Interviewer: The binder covers a mostly helical surface of a Streptococcus DUF1722 domain-containing protein, where hydrophobic and charged side chains sit close together.

The target sequence is MVEKSIKKQAEELWARYKYEVLSQSPKIYLEIRQYLKSDVVDLSEVHRLIEQARGMEENRQYVYTAMQHMWGYFKKVARPEEKRDFLFRLEQYAAGSVDKGTLIKALQDLLKHYPNTYLSNTSILKEDDE

The starting minibinder is DDDYFSDKGIAFLVNWLRNWVRENGVETPEAIRKAAEDVFEINLGDDPISDEDKEELVSRIVERYFATQ

Structure prediction before any mutation:
Amino acid sequence: MVEKSIKKQAEELWARYKYEVLSQSPKIYLEIRQYLKSDVVDLSEVHRLIEQARGMEENRQYVYTAMQHMWGYFKKVARPEEKRDFLFRLEQYAAGSVDKGTLIKALQDLLKHYPNTYLSNTSILKEDDE
Amino acid sequence: DDDYFSDKGIAFLVNWLRNWVRENGVETPEAIRKAAEDVFEINLGDDPISDEDKEELVSRIVERYFATQ
């Protein structure tokens, strides 16, 4: 089997962490997207930027945006009541009435009911001890 | 999707742009369009949106931003 290129490895690493990074730093999210447009990339640089974002304080607007992205995977398959319920929880989060964990749990439940390979690997929806 | 061209959708993105401009110290009118493109990328970059709709949406949030300053 031919070993994956560094570029492909970097893209896979990014796909796993992109929603977690987006939830913590849209600036770093944009930096990684731009960096990965290069022909030659360093895997350790992608790791460094991911870790930099992970160390940042929670911002409700950023978390809201990341949750909307992940919700997008369920828009076409979710029932009307599931859509209403998720969007209501999303507004509750924006208002400060529920925490981030509530949204994570809701997305995990949707993923269990509507499996999706891409989201199954996303770091922000994974359990603690990976 | 029709949500991002609605008044509520535009207002959401303009609020994002206003906060983004403040957080990043965007200082010139010329840089506002680049900032709006960043806001689009952050919020809608993975959505299946045509280049034409992207350009119109970015233009509308820039116009609204200056109209409400």

How does it sit?

Designer: Its first two helices lie against the target around P26, L30 and T65, and the following loop reaches target K18 and R33. Every structure and outcome here is a computed prediction, not an assay result.

Interviewer: Binder N24, in helix 1, only grazes target K27. Which way does N24H shift predicted affinity?

Designer: Neither way; it is likely unchanged. Histidine also just grazes K27, so this position probably contributes little. N24 stays.

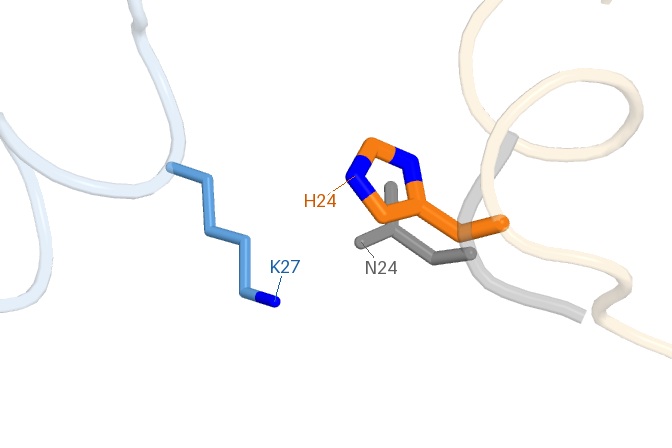
N24H beside target K27, with the old side chain gray, the new one orange and target residues blue. Here and below, any dashes link polar atoms that lie close in one sampled model; only those that persist from model to model count as bonds in the text.

Interviewer: In helix 2, binder D38 rests on target L30, while I42 contacts P26 and L30 and makes a backbone hydrogen bond to H69. Before I order D38E with I42K, do they hurt predicted binding?

Designer: Yes, badly. No reliable complex emerges. A charged lysine probably suits that hydrophobic patch poorly, though the mutations cannot be separated.

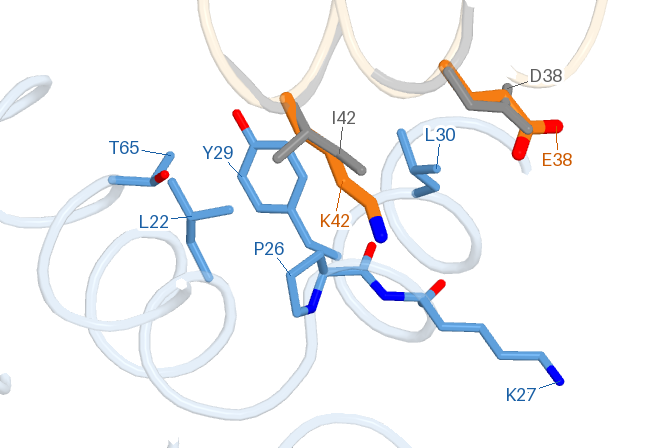
D38E and I42K on the earlier pose, near target P26 and L30.

Interviewer: Binder W20, in helix 1, lies against target P26, K27 and L30, and loop residue D46 forms salt bridges with K18 and R33. Does predicted binding go down with W20M and D46W?

Designer: Yes, far down, with no dependable pose. Losing either the broad ring or the negative charge could be responsible.

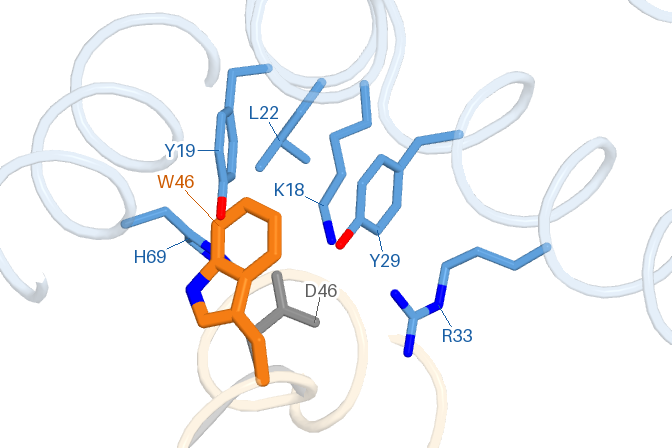
D46W on the earlier pose, near target K18 and R33.

Interviewer: Does W20E, replacing that ring alone, compromise predicted binding relative to the best design so far?

Designer: Yes, severely. The binder finds no convincing placement. Glutamate probably cannot cover P26 and L30 as tryptophan does, even with positive K27 nearby.

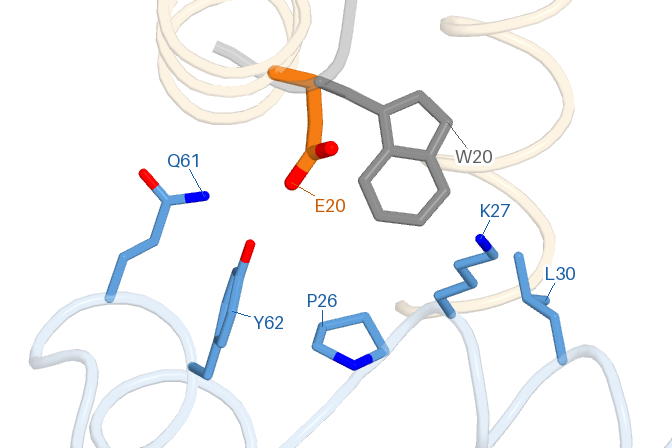
W20E near target P26, K27 and L30.

Interviewer: Binder N43, in helix 2, hydrogen-bonds to target T65 and, through the backbone, to H69. Predict the direction for N43H together with D46E, at the salt-bridging loop position.

Designer: Upward; affinity likely rises, and both mutations carry forward. H43 packs against T65, while E46 keeps the salt bridges and also leans on K18. Binder D2 gains contact with target K75. Closer packing may explain the gain, but neither mutation earns sole credit.

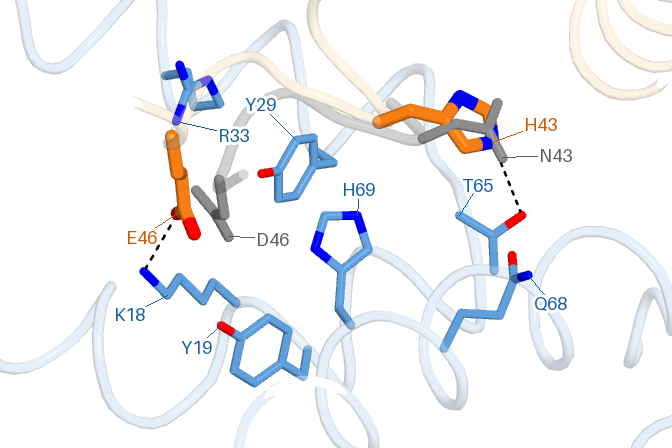
N43H and D46E among target K18, R33, T65 and H69.

Interviewer: Binder N15, in helix 1, brushes target Q61, and H43 now rests on T65. Would N15D with H43N hurt predicted binding?

Designer: Yes, it suffers. D15 hydrogen-bonds to Q61 and N43 to T65, and binder W16 gains packing on T65, but D2 loses its packing on K75. Histidine may fit better at 43, although D15 could be the cause. Added hydrogen bonds do not guarantee improvement.

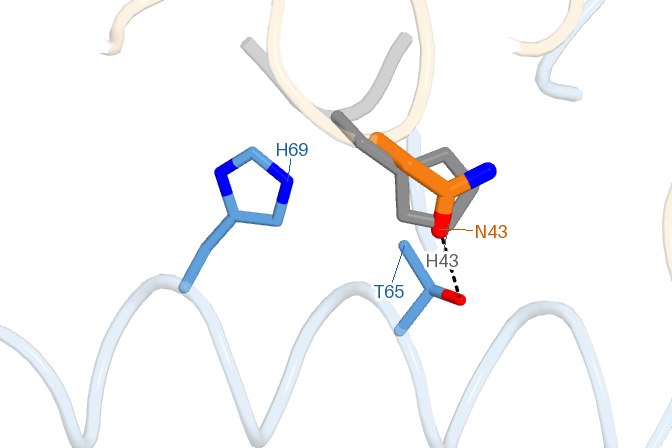
H43N beside target T65 and H69.

Interviewer: Binder W16, in helix 1, contacts target P26, Q61 and Y62 and hydrogen-bonds to T65. I42 covers P26 and L30. Do W16T and I42V lower predicted binding?

Designer: Yes, greatly, leaving no trustworthy pose. Both side chains shrink, probably opening gaps around P26, though their separate costs are unknown.

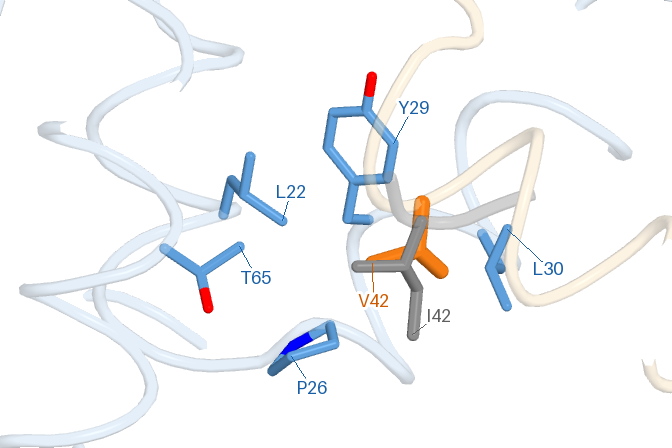
I42V near target P26 and L30.

Interviewer: Binder D1, at the start of the chain, hardly reaches target K75. Does D1K compromise predicted binding?

Designer: No, it roughly matches the best design so far, so D1 stays. K1 makes no lasting contact, and binder D2 loses its packing and salt bridge with K75. Those contacts therefore seem dispensable.

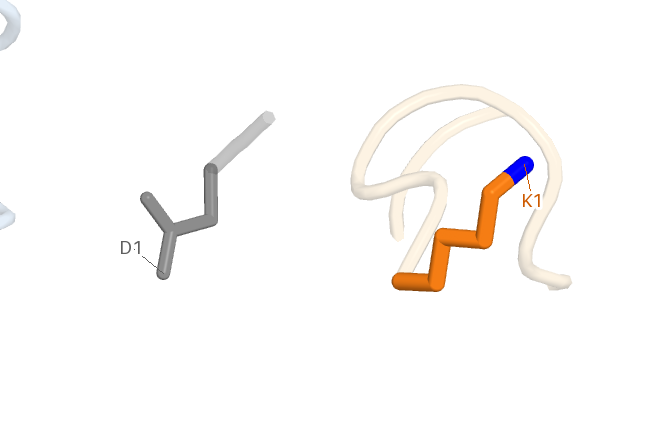
D1K with the old binder laid onto the new pose, and no target residue close enough to draw.

Interviewer: Binder E46 leans on target K18 and pairs with both K18 and R33. Where does E46I send predicted affinity?

Designer: Sharply downward, without a credible complex. Isoleucine cannot form salt bridges, so this positive patch appears to need an acid, as both aspartate and glutamate provide.

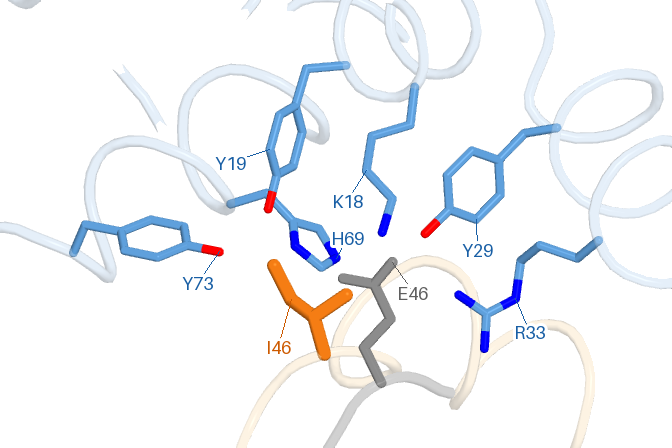
E46I near target K18, Y29 and R33.

Interviewer: Binder F12, in helix 1, packs against target Y64. Before F12Y goes on the order sheet, does it hurt predicted binding?

Designer: No, it helps, and this variant becomes the best design so far. Tyrosine keeps the contact with Y64 and hydrogen-bonds to target Q68. The added hydroxyl likely gains a polar partner without sacrificing the ring's packing.

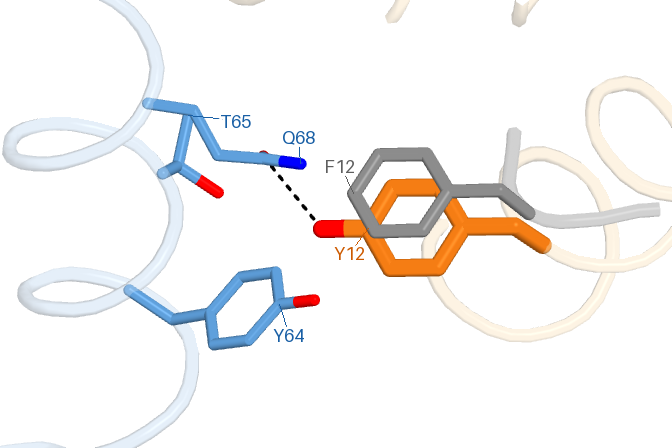
F12Y beside target Y64 and Q68.

Interviewer: Binder H43 sits against target T65. Does predicted binding fall with H43Y?

Designer: Yes, steeply, and the pose becomes unreliable. Asparagine and histidine both fit here, so tyrosine may simply be too long.

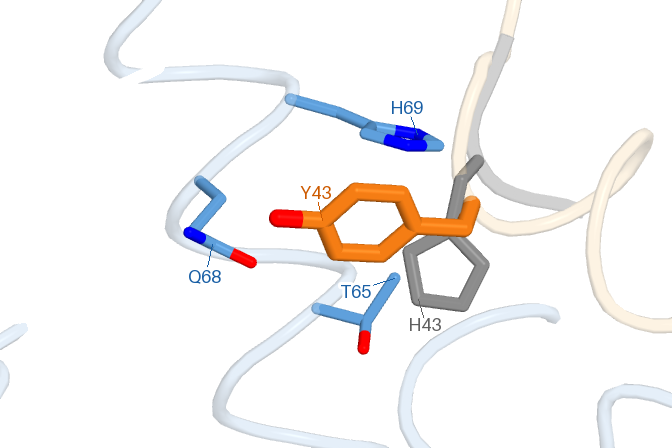
H43Y near target T65, Q68 and H69.

Interviewer: Binder E23, in helix 1, skims target N59 and Y62. Does E23L, with H43K at that T65 contact, compromise predicted binding?

Designer: Yes, heavily. L23 only skims Y62. K43 packs on T65 and hydrogen-bonds to T65 and Q68, but binder Y12 loses its packing on Y64, and W16 on P26 and Q61. Either mutation may be displacing helix 1.

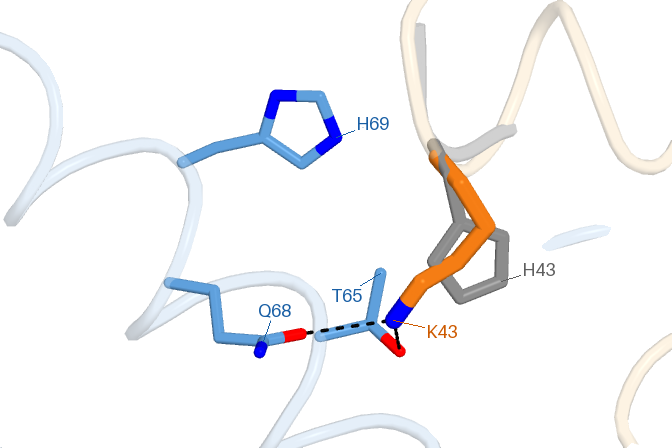
H43K near target T65 and Q68.

Interviewer: Binder E41, in helix 2, lies on target L30 and forms a salt bridge with R33. Predict the direction for E41S with E23R, again at the position skimming N59 and Y62.

Designer: Downward; affinity likely drops a long way. R23 hydrogen-bonds to target Q61 and S41 to R33, but position 41 gives up its salt bridge and L30 contact. Binder E46 also loses its salt bridge with R33, and W20 its packing on Y62, a contact it makes in the best design so far.

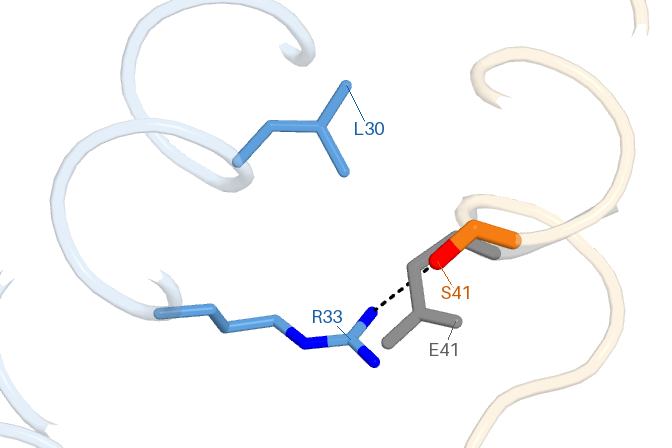
E41S, from the paired variant, near target L30 and R33.

Interviewer: And does E41S alone, at that same contact with L30 and R33, hurt predicted binding?

Designer: Yes, badly, so E23R is not needed for a large loss. Serine hydrogen-bonds to R33, and binder W20 shifts from Y62 to L30. E46 loses its R33 salt bridge and a hydrogen bond to target Y29. E41 probably helps hold R33 where E46 can reach it.

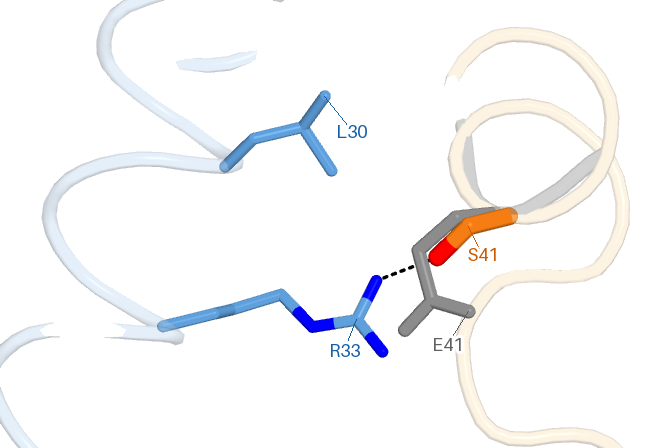
E41S alone, near target L30 and R33.

Interviewer: Binder W16 spans target P26, Q61, Y62 and T65, and D38 touches L30. Does predicted binding go down with W16R and D38I?

Designer: Yes, drastically, with no convincing complex. Arginine is probably a poor substitute for tryptophan's broad flat face, but D38I may share the blame.

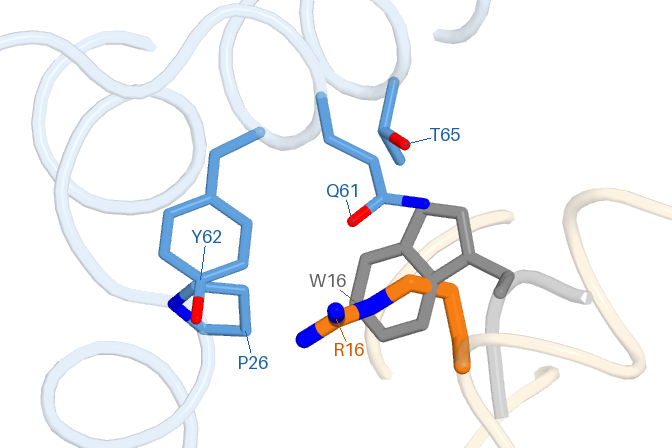
W16R near target P26, Q61, Y62 and T65.

Interviewer: Binder I42 covers target P26 and L30, with its backbone bond to H69. Does I42H compromise predicted binding?

Designer: Yes, severely. The binder adopts a different pose, with H42 packing on target R33, making a backbone hydrogen bond to it and hydrogen-bonding to K37. A polar ring apparently cannot replace isoleucine on the original hydrophobic patch.

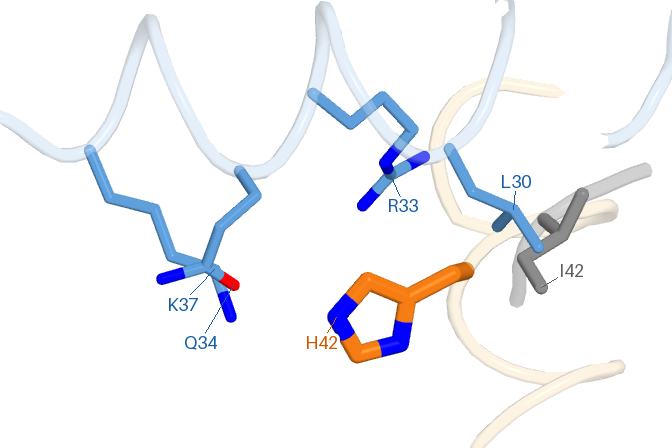
I42H with the old binder laid onto the new pose, near target R33 and K37.

Interviewer: Which design comes out best overall?

Designer: The one carrying F12Y, N43H and D46E. It is predicted to bind far better than the start, with a confidently modelled interface.

Its sequence is DDDYFSDKGIAYLVNWLRNWVRENGVETPEAIRKAAEDVFEIHLGEDPISDEDKEELVSRIVERYFATQ

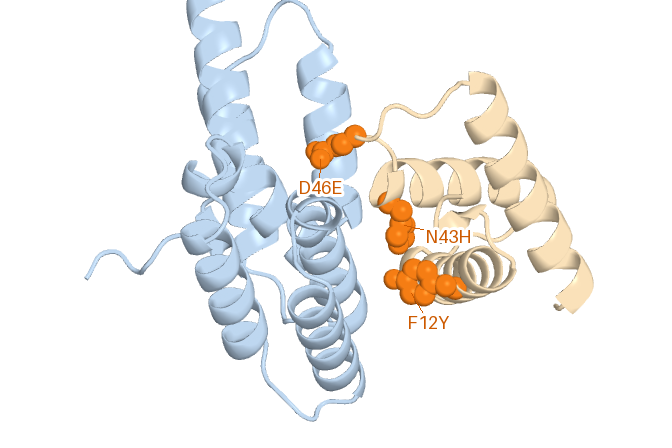
The final complex, with the target pale blue, the binder pale orange and the changed side chains as orange spheres.

Interviewer: What does this target want from a binder?

Designer: The predictions favor large hydrophobic side chains around target P26, supplied by binder W16, W20 and I42, although W16 only ever changes alongside another mutation. They favor acids at binder 41 and 46, facing target R33 and K18. Tyrosine at binder 12 suits target Y64 and Q68, and a compact ring such as histidine at 43 appears to suit T65.

Binder positions 1 and 24 seem tolerant, judging from one substitution each. The predictions argue against charged or polar replacements at 20 and 42, long side chains at 43, removing either acid, and trading established packing or salt bridges for new hydrogen bonds.